The starting design is a 76-residue minibinder that rests a strand and a helix against its target, uridine kinase from Curtobacterium.

Target sequence: MARWAPEETDTMAALATEIAGTHGTARTLVAVDGQPGADVRHVADALVQAFSTQGVTAMHADAVSTDVDGLRAEVVDPFRTTGTAAGVLVVTGTRLLATRSRPLWSWTLWVEADPDLRVADDDPYLGYLRQDDPKAHASAVLDTSDPEHPRRNWNDAC

Starting binder: PHFERAEAKLENGKIVLFVDISNGRVEVNIFGLEFLDDLEENVREMAGIQTKNPAKRERLVRLALEAIRKLLRELQ

Structure prediction before any mutation:
Amino acid sequence: MARWAPEETDTMAALATEIAGTHGTARTLVAVDGQPGADVRHVADALVQAFSTQGVTAMHADAVSTDVDGLRAEVVDPFRTTGTAAGVLVVTGTRLLATRSRPLWSWTLWVEADPDLRVADDDPYLGYLRQDDPKAHASAVLDTSDPEHPRRNWNDAC
Amino acid sequence: PHFERAEAKLENGKIVLFVDISNGRVEVNIFGLEFLDDLEENVREMAGIQTKNPAKRERLVRLALEAIRKLLRELQ
Repeated sequence: MARWAPEETDTMAALATEIAGTHGTARTLVAVDGQPGADVRHVADALVQAFSTQGVTAMHADAVSTDVDGLRAEVVDPFRTTGTAAGVLVVTGTRLLATRSRPLWSWTLWVEADPDLRVADDDPYLGYLRQDDPKAHASAVLDTSDPEHPRRNWNDAC
Repeated sequence: PHFERAEAKLENGKIVLFVDISNGRVEVNIFGLEFLDDLEENVREMAGIQTKNPAKRERLVRLALEAIRKLLRELQ
């Protein structure tokens, strides 16, 4: 078993570089979603800080809406209409990677805290995981089971 | 999509690895210099994280090793 483990700032800087290189930094929408119990807000803040260190204006918004129409009205449309000259909006929330909501985002991150997580059979979140398969459809998967050494993980959907 | 090519740079005392994907995406990894202490094993660990497809993994390993070894030669 390899002993290499990345530092959080290196992992986040690499993600910021990838996003900027692929989608640019003018009105780029990034979704950060994850397992129940994953600290998606911390990850989003770390990503915003990585953008800032690279000279890119980025902001974090925590969305309340859980469906595509609500998300569009709450975060997407205001981001487009505020007159922001350039920037990245990093959005956290619930069900951001649902099939109908995926087209809202330029780039998406699925955050895991526990690779063996079991969701209760009667938990409505299980439907999200099984039907929409957010991990497989994310642009990247981040394993945060060791929060000091978050690492990009496999989601070879292709 | 599959891994097409890789390039490595030294920036701010870190190794930055850029890997071009056939769908136009560029995947980025950043490593401290300690990554070099067991380079091939560390590259294989990184590649095993990035993909579980064996053929894609071996290609990524080859591309990453070639890119990093080229960088090291250029720093001479």

The binder's third strand lays Val28 and Ile30 along a target helix running through Asp10, Ala14 and Glu18. The binder's Phe31, Phe35, Asn42 and Met46 gather around the target's Trp4, while its second helix and the following loop meet the target's tail, from Arg151 to Cys158. All structures and binding changes here are computed, and none has been confirmed by measurement. Each round edits the best design so far, called the reference, and is compared with it.

Round 1 changes phenylalanine 35 to tyrosine and threonine 51 to alanine. What this produces is much weaker predicted binding. The binder's Phe35 packs against the target's Trp4, and its Thr51 hydrogen-bonds to the target's Asp156. Tyrosine brings a hydroxyl to a greasy contact and alanine takes one from a polar contact, so either could be responsible.

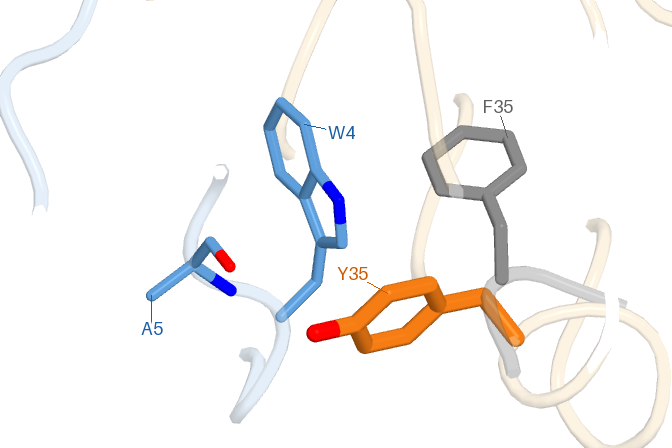
Phenylalanine 35 to tyrosine, overlaid on the earlier pose, with the old side chain gray, the new one orange and the target's Trp4 and Ala5 blue. Dashes in these pictures mark polar contacts in a single prediction; only those that persist from model to model count as bonds in the text.

Round 2 takes asparagine 42 to methionine and isoleucine 49 to methionine. In this model, the binder appears far worse at binding. The original side chains lie against the target's Trp4 and its Arg151 and Asn153, respectively. Flexible methionines may fit those surfaces poorly, though the variant has no reliable placement to inspect.

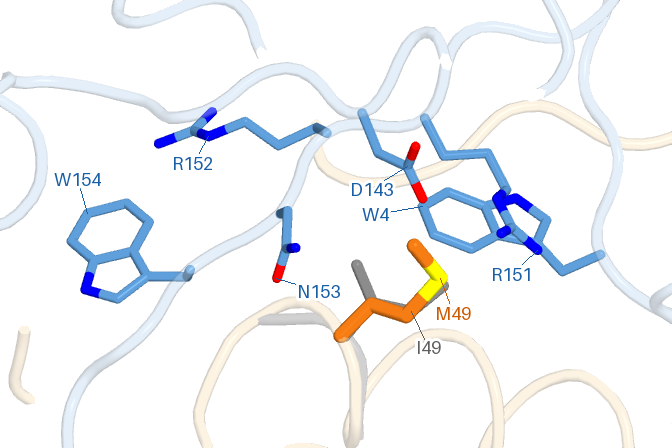
Isoleucine 49 to methionine, with the target's Trp4, Asp143 and Arg151 through Trp154.

Round 3 pairs isoleucine 49 to aspartate with glutamine 50 to leucine, for a large predicted loss of affinity. Aspartate might seem a natural partner for the target's Arg151, but it replaces packing with a charge that is costly to shield from water. The binder's Gln50 only grazes the target, and leucine's share of the loss is unclear.

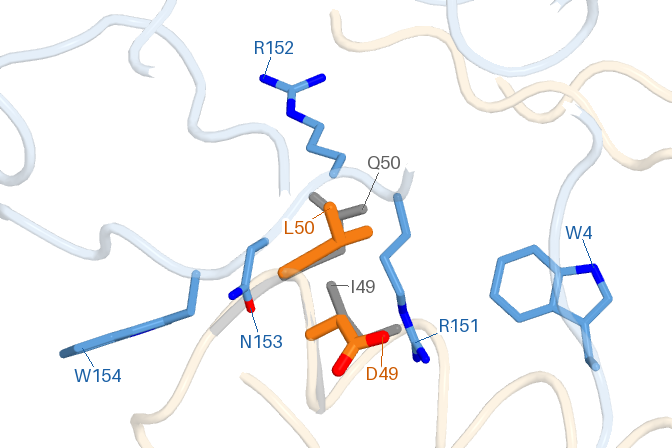
Isoleucine 49 to aspartate and glutamine 50 to leucine, overlaid on the earlier pose near the target's Trp4 and Arg151 through Trp154.

Round 4, glutamine 50 to phenylalanine with lysine 52 to serine, is predicted to be strongly affinity-reducing. In the reference, Gln50 just brushes the target's Arg152 and Trp154, and Lys52 its Asp156. Such faint contacts do not explain the result.

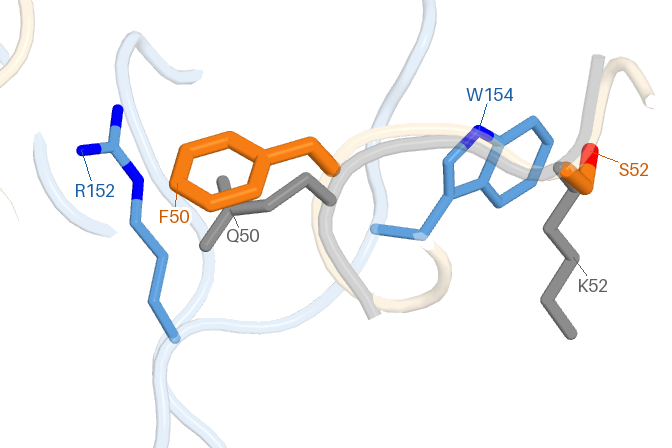
Glutamine 50 to phenylalanine and lysine 52 to serine, overlaid on the earlier pose beside the target's Arg152 and Trp154.

With glutamate 45 to glutamine and lysine 52 to phenylalanine in round 5, the binder is expected to bind far less tightly. Its Glu45 packs against the target's Ala2 and forms a salt bridge with Arg151. Glutamine keeps the shape but drops the charge, a plausible cost, although the new ring in the binder's loop may also matter.

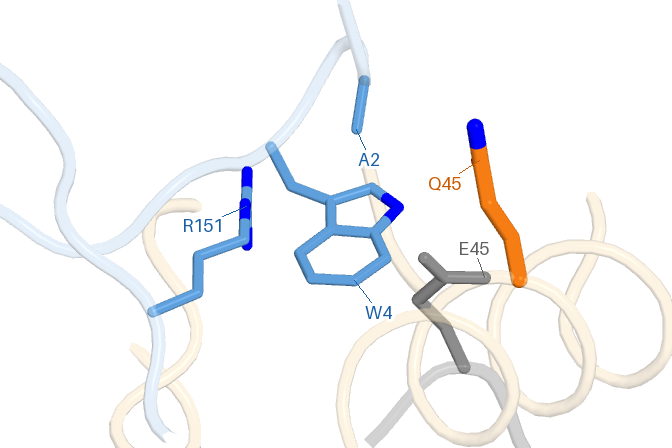
Glutamate 45 to glutamine, with the target's Ala2, Trp4 and Arg151.

Round 6 changes lysine 14 to methionine and isoleucine 49 to threonine, which produces much weaker modelled binding. Methionine cannot maintain the salt bridge from the binder's Lys14 to the target's Asp10, and threonine offers less surface to the target's Arg151 and Asn153. The starting design remains the reference.

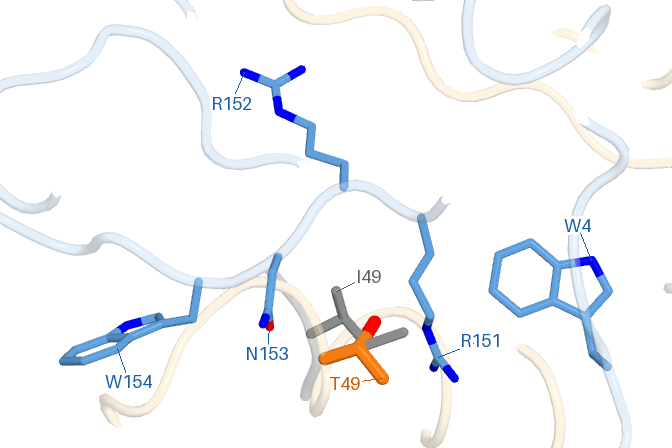
Isoleucine 49 to threonine, overlaid on the earlier pose among the target's Trp4 and Arg151 through Trp154.

Round 7 takes valine 26 to methionine and glutamate 27 to leucine. In this model, the pair leaves the binder better at binding. Valine hardly reaches the target's Glu18 and Thr22, whereas the longer methionine settles on its Gly21, where the absence of a side chain leaves room. Leucine gives up a salt bridge with the target's Arg152 but still packs against it.

Elsewhere, the binder's Glu45 gains contacts with the target's Arg3 and Trp4, while its Asn42 loses touch with Trp4 and its Lys56 with Cys158. Better packing may outweigh the lost charge pair, though neither edit can be credited alone. Both enter the new reference.

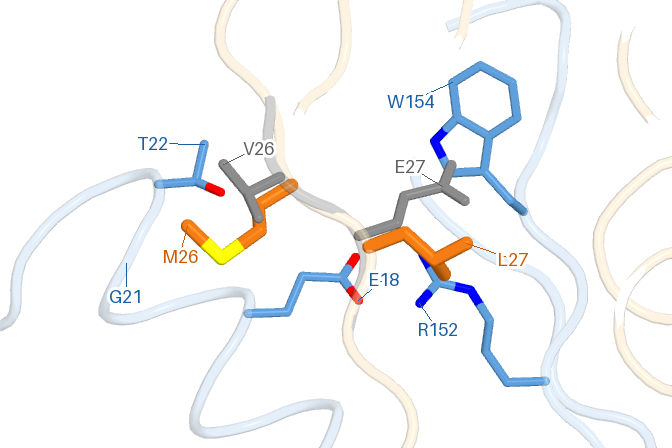
Valine 26 to methionine and glutamate 27 to leucine, with the target's Glu18, Gly21, Thr22, Arg152 and Trp154.

Round 8 combines isoleucine 30 to serine with lysine 52 to tyrosine, and predicted affinity falls sharply. The binder's Ile30 covers the target's Asp10, Ala13 and Ala14. Small, polar serine would probably leave that alanine patch uncovered. The tyrosine replaces a residue with little target contact, so its effect is harder to read.

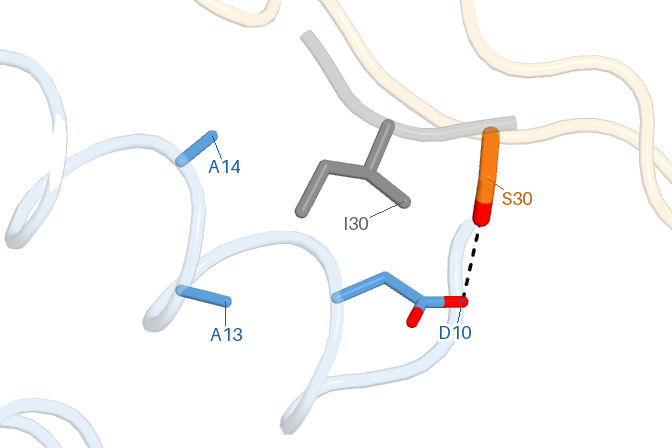
Isoleucine 30 to serine, facing the target's Asp10, Ala13 and Ala14.

Round 9, glutamine 50 to isoleucine with asparagine 53 to arginine, is classed by the model as strongly affinity-reducing. In this reference, Gln50 hydrogen-bonds to the backbone of the target's Arg152 and pairs its own backbone with Trp154. Isoleucine has no polar side chain, and its branching may disturb that pairing. The binder's Asn53 is only marginally involved beforehand.

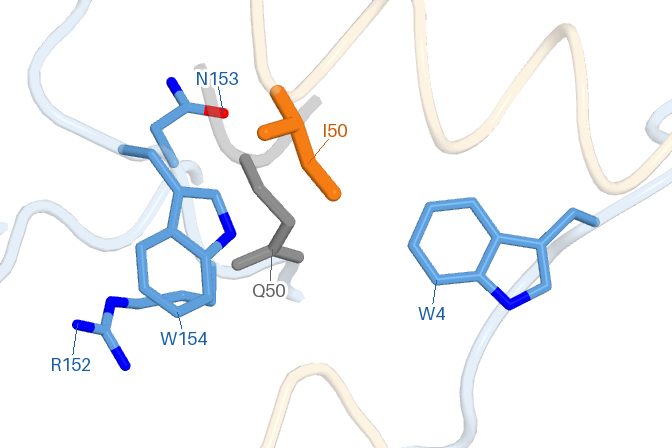
Glutamine 50 to isoleucine, with the target's Trp4, Arg152, Asn153 and Trp154.

With valine 28 to isoleucine and glutamate 41 to lysine in round 10, the binder is expected to bind much less tightly. Its Val28 nestles among the target's Ala14, Thr17 and Glu18, where even one extra carbon may crowd the fit. The binder's Glu41 has no lasting target contact, but reversing its charge could act indirectly.

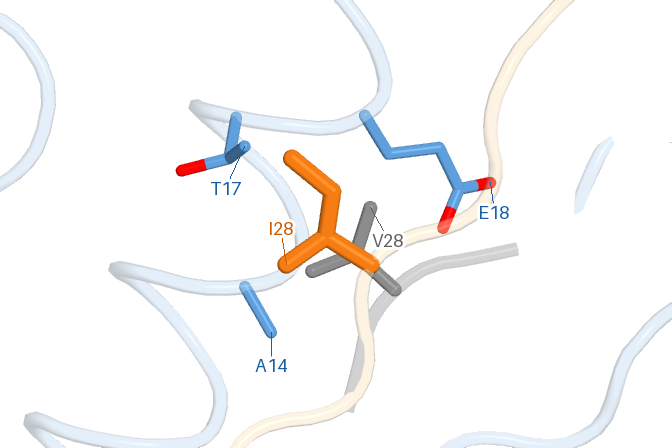
Valine 28 to isoleucine, overlaid on the earlier pose against the target's Ala14, Thr17 and Glu18.

Round 11 changes isoleucine 21 to methionine and isoleucine 49 to asparagine. What this produces is tighter predicted binding. Position 21, on the binder's second strand, trades packing on the target's Trp154 for packing on Cys158. Position 49 leaves the target's Trp4 and Arg151 and forms a backbone-to-backbone hydrogen bond with Trp154, which the binder's Lys52 now also lies against.

The binder loses contacts too: Leu27 and Gln50 with the target's Arg152, and Glu45 with its Arg3. The tail seems to settle differently, perhaps helped by asparagine's tolerance for unusual backbone angles. Methionine, aspartate and threonine at 49 came with other partners on another reference, so this does not prove asparagine special. Both edits are carried forward.

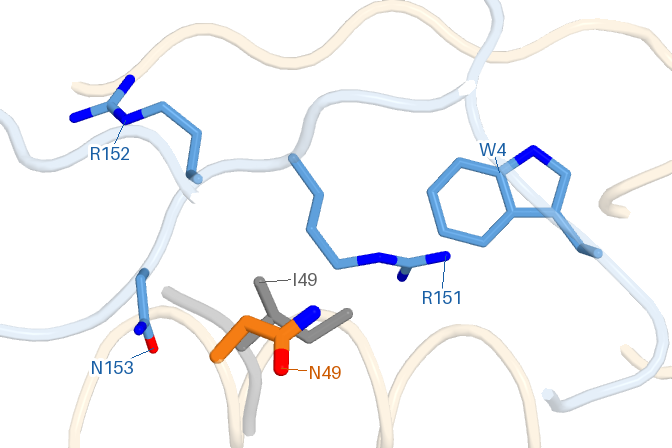
Isoleucine 49 to asparagine, with the target's Trp4, Arg151, Arg152 and Asn153.

Round 12 takes histidine 2 to arginine and leucine 10 to alanine. The modelled binder appears far worse at binding. Neither position keeps steady contact with the target, so the interface offers no explanation. Trimming the leucine in the first strand might loosen the binder's own fold.

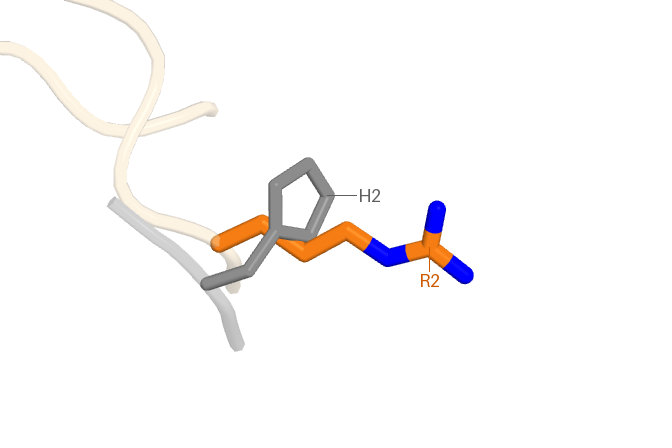
Histidine 2 to arginine, overlaid on the earlier pose, with no target residue near enough to draw.

Round 13 pairs valine 28 to asparagine with glutamate 45 to tryptophan, for a steep predicted loss of affinity. Asparagine puts a polar group where valine packs on the target's Ala14, Thr17 and Glu18, and tryptophan cannot keep the salt bridge to its Arg151. Either could unsettle the complex, for which the model finds no convincing arrangement.

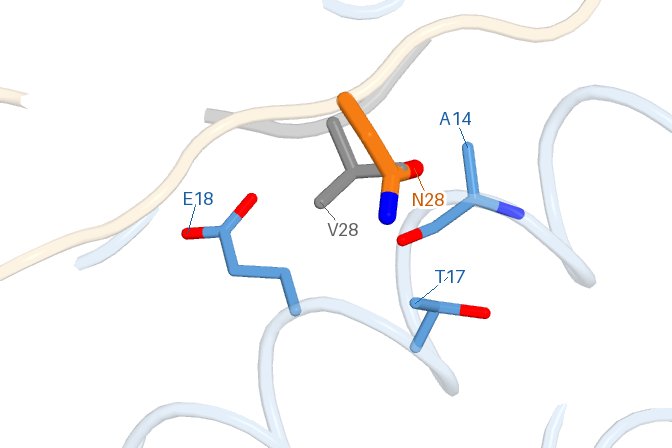
Valine 28 to asparagine, beside the target's Ala14, Thr17 and Glu18.

Round 14, arginine 25 to glutamate with aspartate 38 to leucine, is predicted to be strongly affinity-reducing. The binder's Arg25 sits near the like charge of the target's Arg152, so a reversal looks attractive. But it also hydrogen-bonds to the backbone of the target's Ser139, whereas glutamate merely skims Thr22. Leucine loses the aspartate's contact with the target's Arg3. New packing by the binder's Leu27, Glu45 and Asn49 apparently cannot compensate.

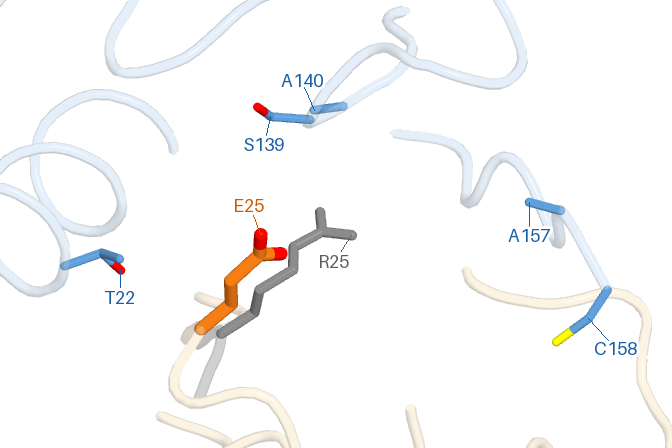
Arginine 25 to glutamate, with the target's Thr22, Ser139, Ala140, Ala157 and Cys158.

With methionine 26 to isoleucine and leucine 27 to lysine in round 15, the binder is expected to bind far less tightly. Isoleucine, branched like the original valine, may fall short of the target's Gly21. Lysine brings positive charge near the target's Arg152, although Glu18 is also close by.

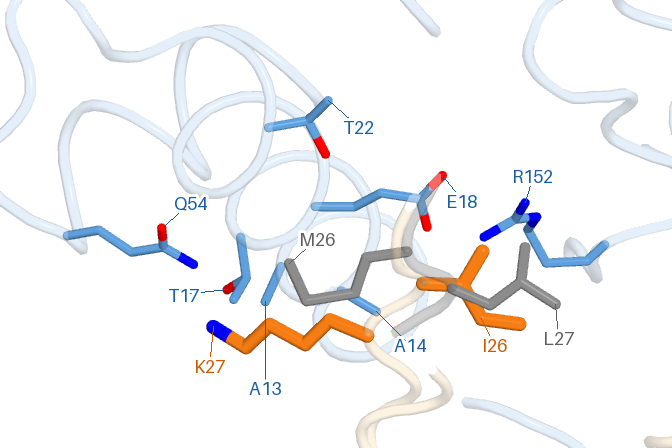
Methionine 26 to isoleucine and leucine 27 to lysine, overlaid on the earlier pose near target residues including Thr17, Glu18, Thr22 and Arg152.

Round 16 changes aspartate 37 to glutamate and glutamine 50 to phenylalanine, which produces tighter computed binding. Position 37 makes no steady target contact in either form. Glutamine 50 only brushes the tail in this reference, while phenylalanine packs on the target's Arg152, and aromatic rings suit arginine's flat, charged end. The binder also gains salt bridges from Arg25 to the target's Glu18 and from Glu45 to its Arg3, plus a backbone hydrogen bond from Met26 to its Thr22.

The same phenylalanine was part of round 4's predicted loss, so the partner edit or the intervening changes probably matter. Both edits join the reference.

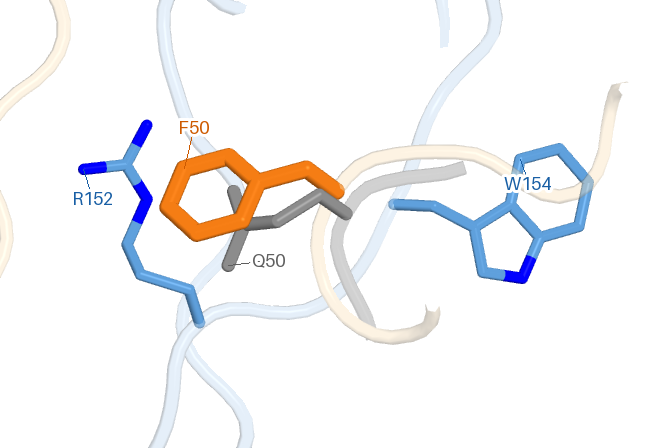
Glutamine 50 to phenylalanine, with the target's Arg152 and Trp154.

Round 17 takes methionine 26 to alanine and phenylalanine 35 to methionine. In this model, the binder appears much worse at binding. Alanine lacks the length to cover the target's Gly21, and methionine lacks a ring to lay against its Trp4, so both may thin the packing.

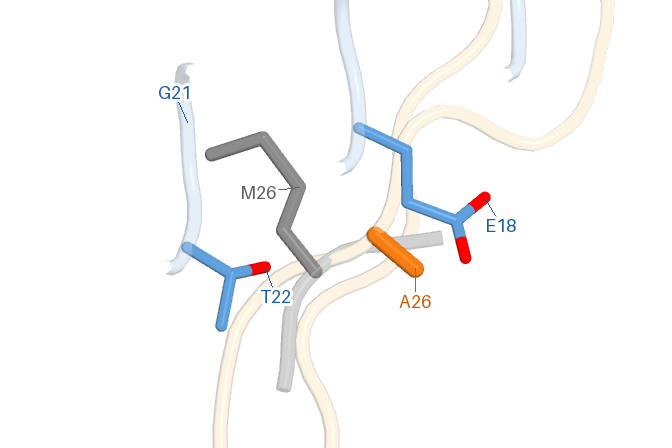
Methionine 26 to alanine, overlaid on the earlier pose by the target's Glu18, Gly21 and Thr22.

Round 18 combines asparagine 42 to aspartate with lysine 52 to serine, for a large predicted drop in affinity. The binder's Asn42 now scarcely meets the target's Trp4, but its Lys52 packs on the target's Trp154. Serine is probably too short to replace that long chain.

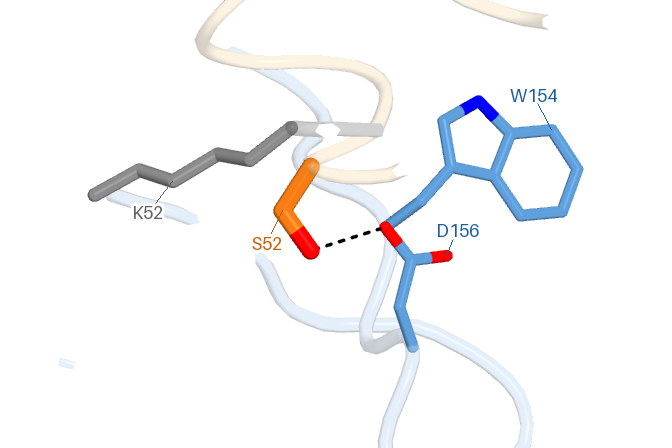
Lysine 52 to serine, near the target's Trp154 and Asp156.

Round 19, glycine 48 to serine with lysine 52 to serine, is also classed by the model as strongly affinity-reducing. The binder's Gly48 lies at the edge of the target's Trp154, where an added side chain could intrude. Serine 52 appears in three losing variants, which casts suspicion on it, though it is never tested alone.

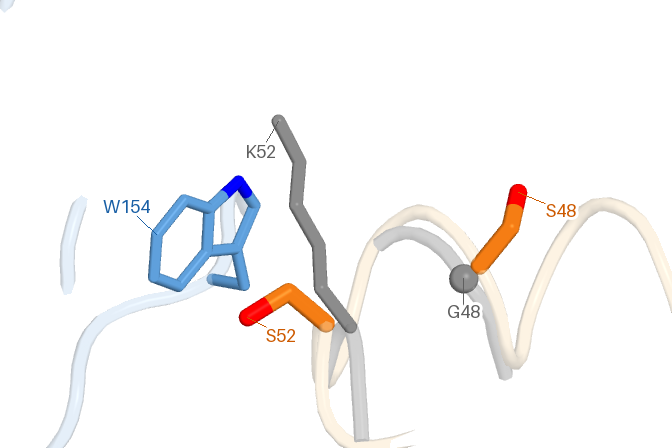
Glycine 48 to serine and lysine 52 to serine, overlaid on the earlier pose beside the target's Trp154.

The best design overall is the reference from round 16, carrying Met21, Met26, Leu27, Glu37, Asn49 and Phe50. It is predicted to bind far better than the starting design, and its interface is modelled with confidence.

Final binder: PHFERAEAKLENGKIVLFVDMSNGRMLVNIFGLEFLEDLEENVREMAGNFTKNPAKRERLVRLALEAIRKLLRELQ

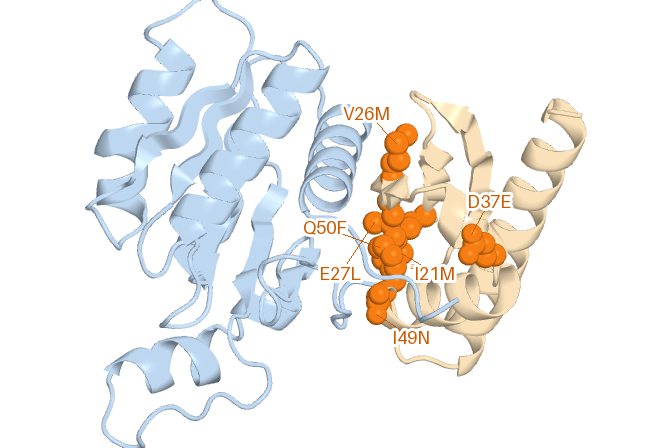
The final complex, with the target pale blue, the binder pale orange and the side chains that differ from the start as orange spheres.

The predictions favor a binder that holds three parts of this target, though paired edits make each individual preference an inference. Along the target's helix, they favor compact hydrophobic side chains at binder positions 28 and 30, a long methionine at 26 reaching Gly21, and positive charges at 14 and 25 for Asp10 and Glu18. At the target's N-terminus, they favor phenylalanines at 31 and 35 against Trp4, with glutamate at 45 bridging Arg3 and the tail's Arg151.

Along the tail, they favor asparagine at 49 pairing its backbone with Trp154, an aromatic ring at 50 on Arg152, lysine at 52 against Trp154, and hydrophobic residues at 21 and 27 on Cys158, whose backbone also hydrogen-bonds to the binder's Lys56. They argue against making positions 28 and 30 polar, shortening 26 or 52, removing the charges at 14, 25 and 45, or assuming that a residue away from the interface is free to change.